Changes to a nanobody designed against a GYD domain protein

The target was a GYD domain-containing protein from a Chloroflexota bacterium: MATYIMLLKWTQQGVRAVTEAPDRIKQNRATADQMGIRSVGIWVTMGEYDLAAVFDAPDDQTMAAFALAVARRENSTSQTMRAFSEDEFVQIASGLPKDAGG

The starting binder was a 118-residue nanobody: QVQLVESGGGLVQAGGSLRLSCAASGSISSIYNVGWYRQAPGKERELVAAIIISRGTTYYADSVKGRFTISRDNAKNTVYLQMNSLKPEDTAVYYCAALDLTLLYFYWGQGTQVTVSS

Predicted starting complex, target first:
Amino acid sequence: MATYIMLLKWTQQGVRAVTEAPDRIKQNRATADQMGIRSVGIWVTMGEYDLAAVFDAPDDQTMAAFALAVARRENSTSQTMRAFSEDEFVQIASGLPKDAGG
Amino acid sequence: QVQLVESGGGLVQAGGSLRLSCAASGSISSIYNVGWYRQAPGKERELVAAIIISRGTTYYADSVKGRFTISRDNAKNTVYLQMNSLKPEDTAVYYCAALDLTLLYFYWGQGTQVTVSS
């Protein structure tokens, strides 16, 4: 399982029907669930982005398929970032070559 | 349109095994994956296992991992759930669901009862 952060903006179509957004979010969670993607958290936001979500997905291909499936409904566009927890980052950093001065 | 028919449910003693089948027919070329769900009385429906039809990649809920195995036979358009080491808490109606990613739509079967007695 890998962690991803998705930042999403409504399109004009999506905002015109924004009262349907709760149902769209519910449908997208059900889709993610059956794809083996766990919804860690979902927030509707104000500012540059309209929704931020955190997912754990089994691999990049699965997460990409989910993001594209959502985008094809034309209610939103998104940016998806592969994320590493603080603990995961400690492991990544520990694998880098040590300072040669030692 | 996609039609799903579950079979293989029944009554079994704790520790026993059952194999559920989900046979798909109709316009199945757009189905991305198939999942098995269960719903016990008074509880919400929960995903148990899923399999990506083209790749065979599987996913399992923690509560069944190591005991249940999902598999597919694409020639027969059938997905199986092998349930081993059954416990009374596995008692539920089991449903299969096919996910169409083009439509963002689920097709559901009618369900099959699984009852595990002590």
């Amino acid at each position: 399982m890998a962690t991803y952060i998705m930042l999403l903006k409504w399109t004009q179509q999506g905002v015109r029907a924004v009262t349907e957004a709760p149902d769209r979010i519910k449908q997208n969670r059900a889709t993610a669930d059956q794809m083996g993607i766990r919804s860690v958290g979902i927030w509707v936001t104000m500012g540059e982005y309209d929704l931020a979500a955190v997912f754990d997905a089994p691999d990049d291909q699965t997460m990409a398929a989910f993001a594209l499936a959502v985008a094809r409904r034309e209610n939103s566009t998104s940016q998806t970032m592969r994320a590493f927890s603080e603990d995961e980052f400690v492991q990544i950093a520990s694998g880098l070559p040590k300072d040669a001065g030692g | 349109q996609v039609q799903l028919v579950e079979s293989g449910g029944g009554l079994v003693q704790a520790g026993g095994s059952l194999r559920l089948s989900c046979a798909a027919s109709g316009s199945i070329s757009s189905i991305y994956n198939v999942g098995w769900y269960r719903q016990a009385p008074g509880k919400e429906r929960e995903l148990v296992a899923a399999i990506i039809i083209s790749r065979g990649t599987t996913y399992y809920a923690d509560s069944v991992k190591g005991r249940f195995t999902i598999s597919r036979d694409n020639a027969k358009n059938t997905v199986y759930l092998q349930m081993n080491s059954l416990k009374p808490e596995d008692t539920a109606v089991y449903y299969c669901a096919a996910l169409d990613l083009t439509l963002l739509y689920f097709y559901w079967g009618q369900g099959t009862q699984v009852t595990v007695s002590s």

The site was largely helical, formed by target residues from Gln27 to Met35 and from Gln61 to Arg73, with Gly36 in a loop. All three nanobody CDRs and framework Tyr37 made contact. Numbering runs sequentially along each chain and follows no antibody scheme. Every structure and binding effect described here was computed, and none was measured. Each round modified the reference, meaning the best design up to that point.

1. Tyr32→Asn, in the binder's CDR1, was predicted to diminish binding sharply. The tyrosine had rested against target Met35, whereas the variant could not be placed reliably on the target. A short, polar amide was probably a poor substitute for an aromatic ring beside methionine. The starting design remained the reference.

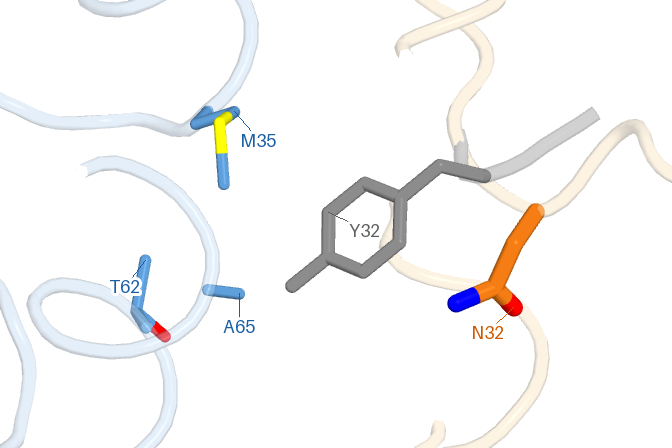
Tyr32→Asn laid onto the reference pose, with the old side chain gray, the new one orange, and target Met35, Thr62 and Ala65 blue. Throughout, dashed lines are the polar contacts of just the one model drawn; the text follows the consensus of the predictions, so the two can differ.

2. Asn33→Thr and Val34→Asn, both in CDR1, left predicted binding about the same and were not kept. Like the asparagine, Thr33 hydrogen-bonded to target Gln34, and it also touched target Met35, while binder position 34 stayed peripheral. Elsewhere, gains such as binder Leu47 meeting target Asp33 may have offset losses such as the bond from binder Ala97 to target Gln34.

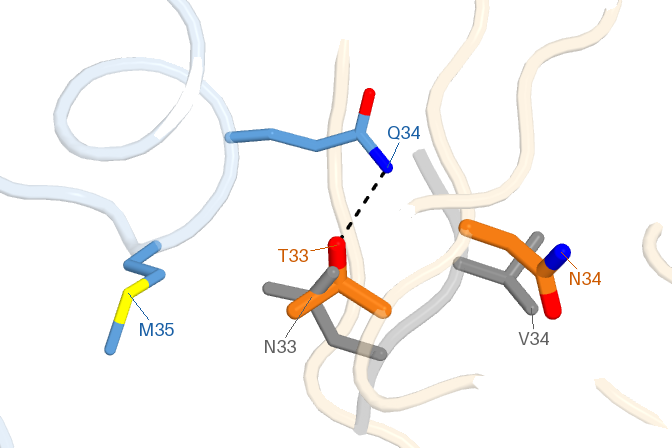
Asn33→Thr and Val34→Asn beside target Gln34 and Met35.

3. Gly35→Lys, also in CDR1, greatly diminished predicted binding and was dropped. The glycine had only grazed target Gln34, and no dependable complex emerged with lysine. There may have been no room for a long, charged side chain where none had been before.

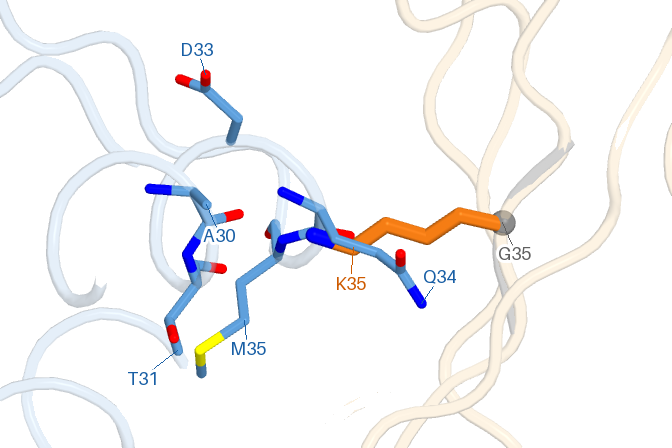
Gly35→Lys overlaid on the reference pose, near target Thr31, Asp33 and Gln34.

4. In CDR3, Ala97→His was predicted to diminish binding severely, so the reference stood. The alanine backbone had hydrogen-bonded to target Gln34, but the variant's binding mode was uncertain. Histidine has the same backbone groups, which suggested that its bulky ring disturbed the local fit.

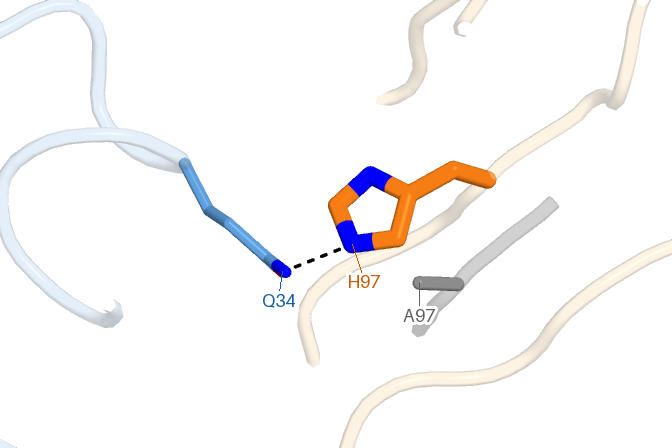
Ala97→His next to target Gln34.

5. Ala97→Leu strongly diminished modelled binding and was discarded. No convincing pose remained to support the backbone bond to target Gln34. With both a polar ring and an aliphatic branch disfavored, size looked like the shared problem.

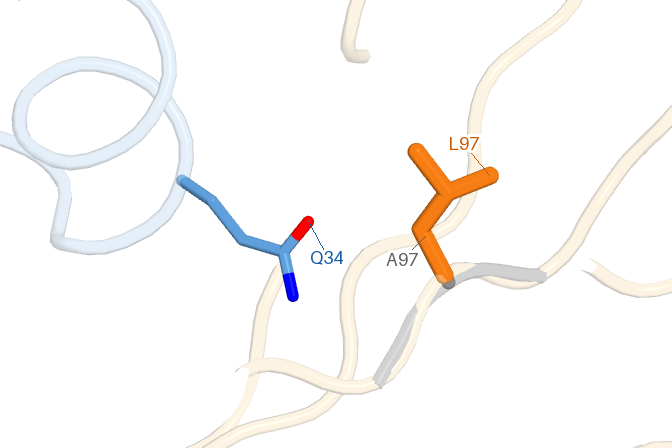
Ala97→Leu superimposed on the reference pose, with target Gln34.

6. Tyr32→Gln was predicted to diminish binding, though less severely than asparagine, and was not retained. The ring that had lain on target Met35 was gone, and the complex was poorly defined. Glutamine's extra length may have softened the loss, but there were no reliable contacts to confirm that.

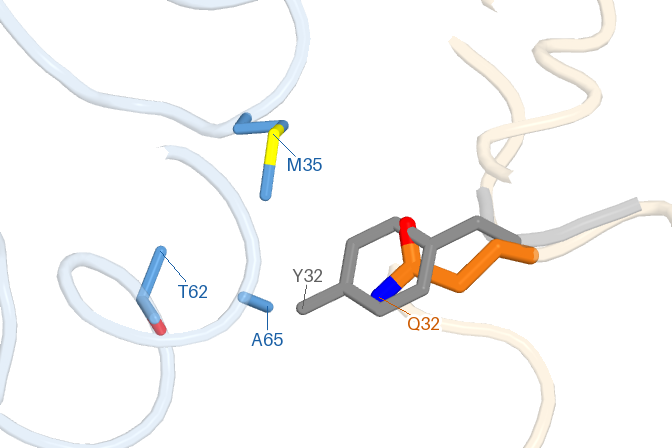
Tyr32→Gln laid onto the reference pose, beside target Met35, Thr62 and Ala65.

7. Pairing Tyr32→Phe with Leu103→Ile in CDR3 diminished predicted binding by a wide margin, leaving the reference unchanged. Tyr32 had contacted target Met35, while Leu103 had merely brushed target Arg73. The variant had no trustworthy placement. Losing the tyrosine hydroxyl might have mattered, but this round could not separate the two changes.

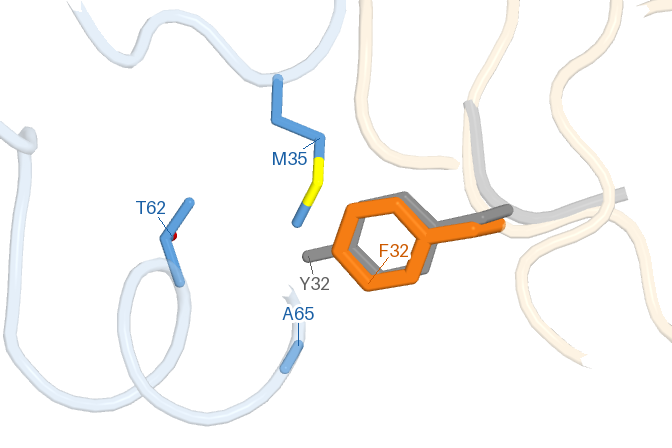
Tyr32→Phe with target Met35, Thr62 and Ala65.

8. Tyr59→Phe in CDR2, together with Leu103→Ile, was predicted to boost binding, and both entered the reference. Tyr59 had packed against target Gly36, and Phe59 extended that contact to target Gln34 and Met35. Ile103 stayed marginal, while binder Leu47 gained contact with target Asp33. Shedding the hydroxyl plausibly let the ring settle closer, although neither change was tested alone. That Ile103 was tolerated here also cast suspicion on Phe32 in round 7.

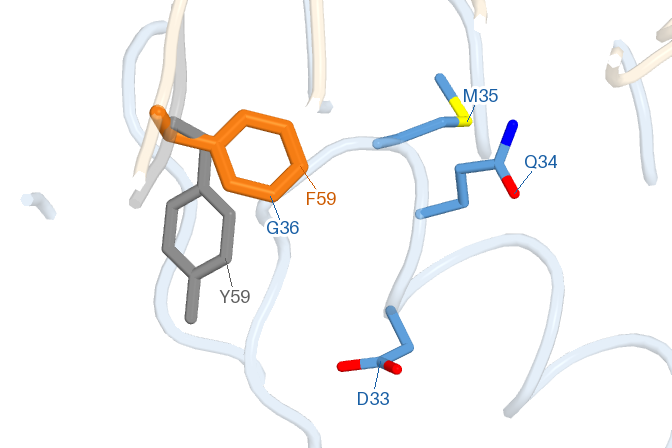
Tyr59→Phe alongside target Asp33, Gln34, Met35 and Gly36.

9. Leu104→Met, in CDR3, boosted predicted binding and was carried forward. Leucine had lain against target Thr31, Ala69 and Arg73, with its backbone hydrogen-bonded to target Gln27. Methionine preserved all of this and added packing against target Gln27, Asn28 and Val70, although binder Phe106 lost touch with that glutamine. The longer, unbranched side chain probably followed the surface between the helices more closely.

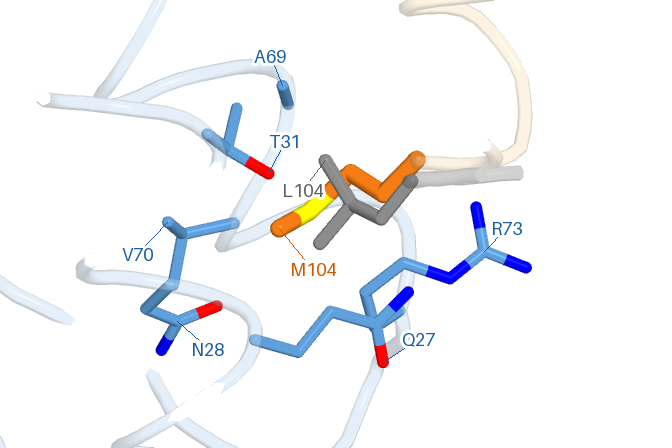
Leu104→Met among target Gln27, Asn28, Thr31, Ala69, Val70 and Arg73.

10. With Ile52→Tyr in CDR2, predicted binding was heavily diminished, and the change was rejected. Isoleucine had made only glancing contact with target Thr62, and the variant found no well-defined pose. A large aromatic ring may have crowded this edge of the interface or distorted the loop.

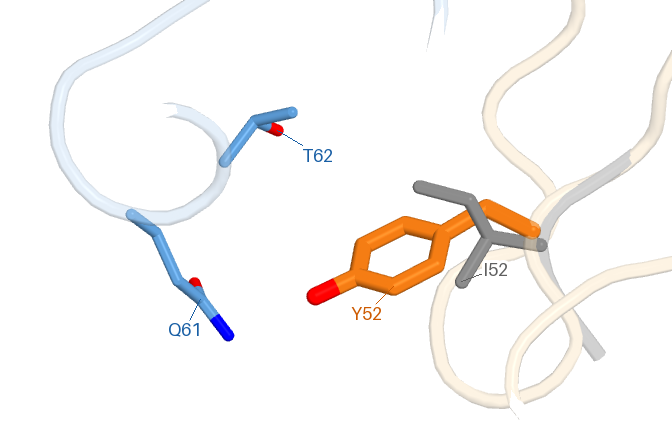
Ile52→Tyr overlaid on the reference pose, near target Gln61 and Thr62.

11. Ile52→Leu was predicted to boost binding and gave the new reference. Leucine made no persistent target contact in place of isoleucine's faint one, and binder Arg55 lost a hydrogen bond to target Thr62. The contacts did not explain the gain.

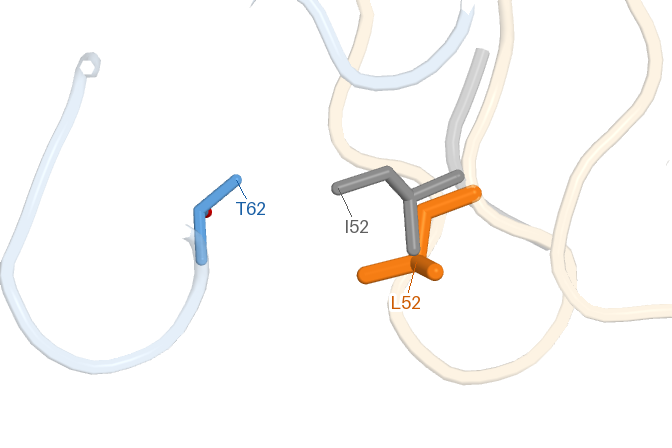
Ile52→Leu shown with target Thr62.

12. The CDR3 change Leu99→Met markedly diminished computed binding and was set aside. Leucine had sat against target Thr31, but with methionine the complex could not be modelled with confidence. The substitution favored at binder position 104 thus did not transfer, perhaps because this spot needed leucine's compact, branched shape.

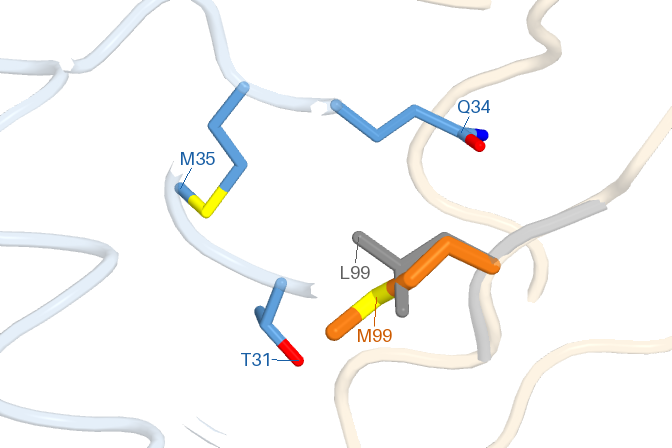
Leu99→Met superimposed on the reference pose, with target Thr31, Gln34 and Met35.

13. Ile28→Thr in CDR1 and Ser54→Gly in CDR2 made essentially no difference to predicted binding and were not adopted. Neither position engaged the target consistently before or after, which fitted the neutral result.

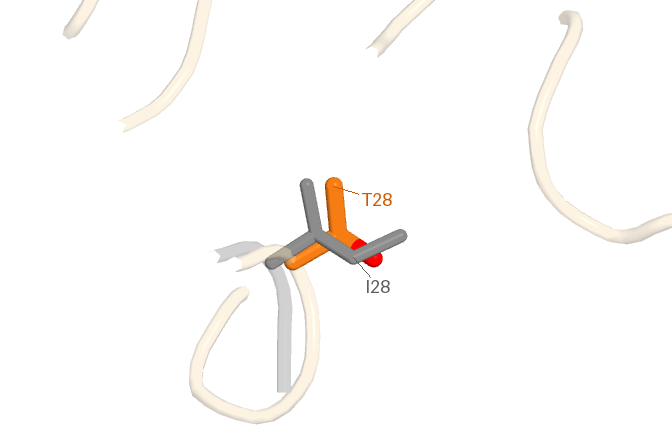
Ile28→Thr, with no target residue near enough to be drawn.

14. Tyr32→Lys was predicted to diminish binding steeply, so tyrosine stayed. Lysine gave up the packing on target Met35 and found no stable partner. Binder Phe59 also lost contact with target Gln34, and binder Thr102 lost its backbone bond to target Arg73. A salt bridge from binder Arg55 to target Asp59 and packing of binder Ala50 on target Gln34 appeared, but evidently did not compensate. The tyrosine may therefore have helped seat the wider interface.

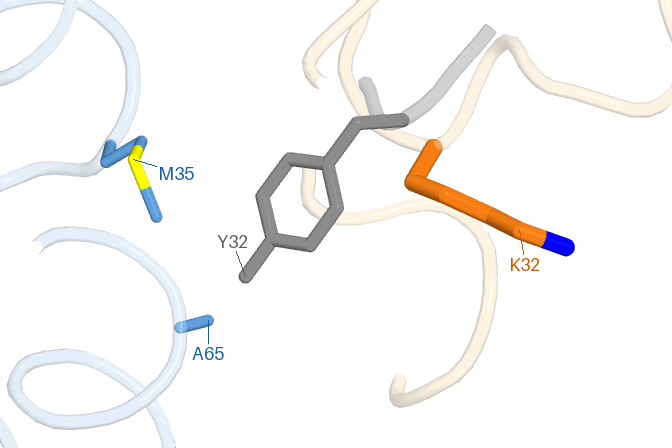
Tyr32→Lys near target Met35 and Ala65.

15. Combining Tyr32→Phe with Ala98→Leu in CDR3 greatly diminished predicted binding, and neither was kept. Tyr32 had leaned on target Met35 and Ala98 had just reached target Gln34, while the variant gave no credible pose. The missing hydroxyl, the added bulk or both could have been responsible.

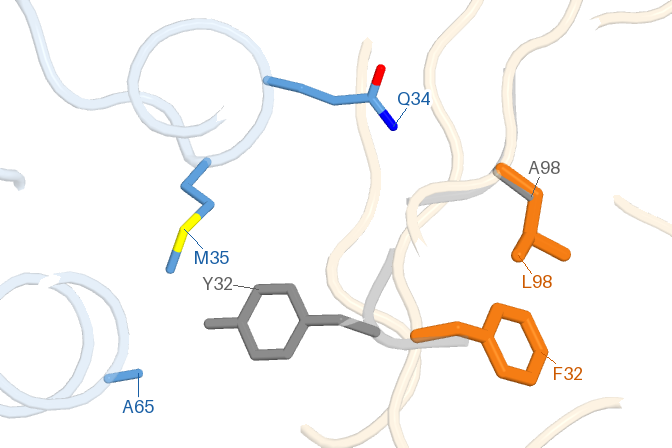
Tyr32→Phe and Ala98→Leu laid onto the reference pose, beside target Gln34, Met35 and Ala65.

16. Asn33→Gln with Met104→Ser was predicted to diminish binding drastically, and the reference held. Asn33 had hydrogen-bonded to target Gln34, and Met104 had bridged the helices, but the variant's placement was unreliable. Serine was probably too small and polar to replace that packing, and the longer glutamine may have misplaced its amide. Their separate effects remained unknown.

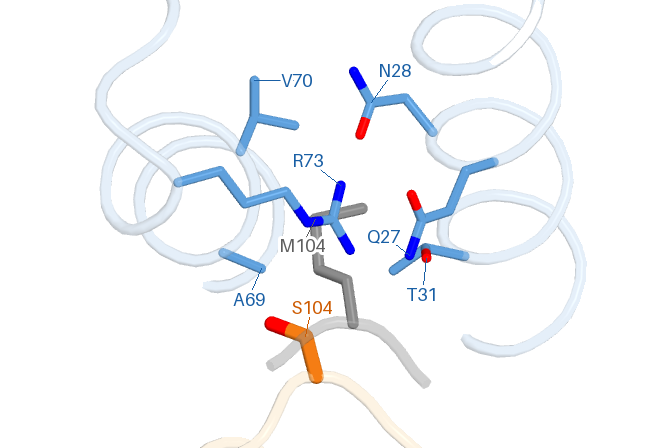
Met104→Ser among target Gln27, Asn28, Thr31, Ala69, Val70 and Arg73.

The best design came from round 11 and carried Ile52→Leu, Tyr59→Phe, Leu103→Ile and Leu104→Met. Together these changes were predicted to boost binding greatly over the start, and the interface was modelled with confidence.

Its sequence was: QVQLVESGGGLVQAGGSLRLSCAASGSISSIYNVGWYRQAPGKERELVAAILISRGTTFYADSVKGRFTISRDNAKNTVYLQMNSLKPEDTAVYYCAALDLTIMYFYWGQGTQVTVSS

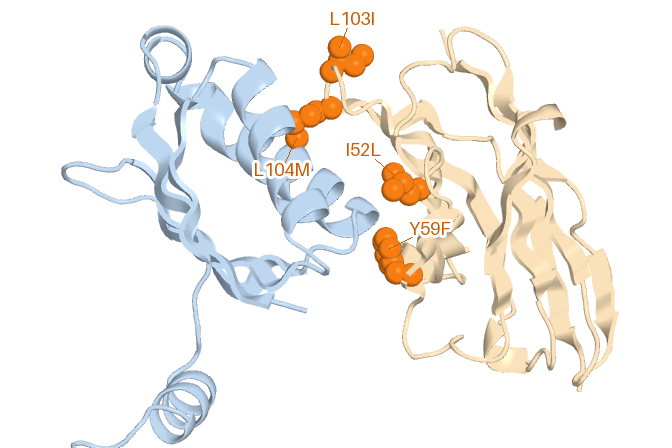
The whole final complex, with the target pale blue, the binder pale orange, and side chains that differ from the start as orange spheres.

Against this target, the predictions favored hydrogen bonds around target Gln34, supplied by binder Asn33, Tyr37 and the Ala97 backbone, set within close nonpolar packing. Binder Tyr32, Phe59 and Leu101 covered target Met35, while binder Leu99 and Phe106 met target Thr31. A flexible, hydrophobic methionine suited binder position 104, spanning the helices. Further hydrogen bonds ran from binder Arg55 to target Gln61, and from the backbones of binder Thr102 and Met104 to target Arg73 and Gln27, respectively.

On the binder, the predictions favored keeping tyrosine at 32 and leucine at 99, and choosing leucine over isoleucine or a large aromatic at 52. Phenylalanine at 59 was supported only in combination with isoleucine at 103. Above all, they argued against replacing Tyr32 with an amide or a lysine, and against adding bulk at Gly35 or Ala97, where small residues appeared to leave room for the target's Gln34.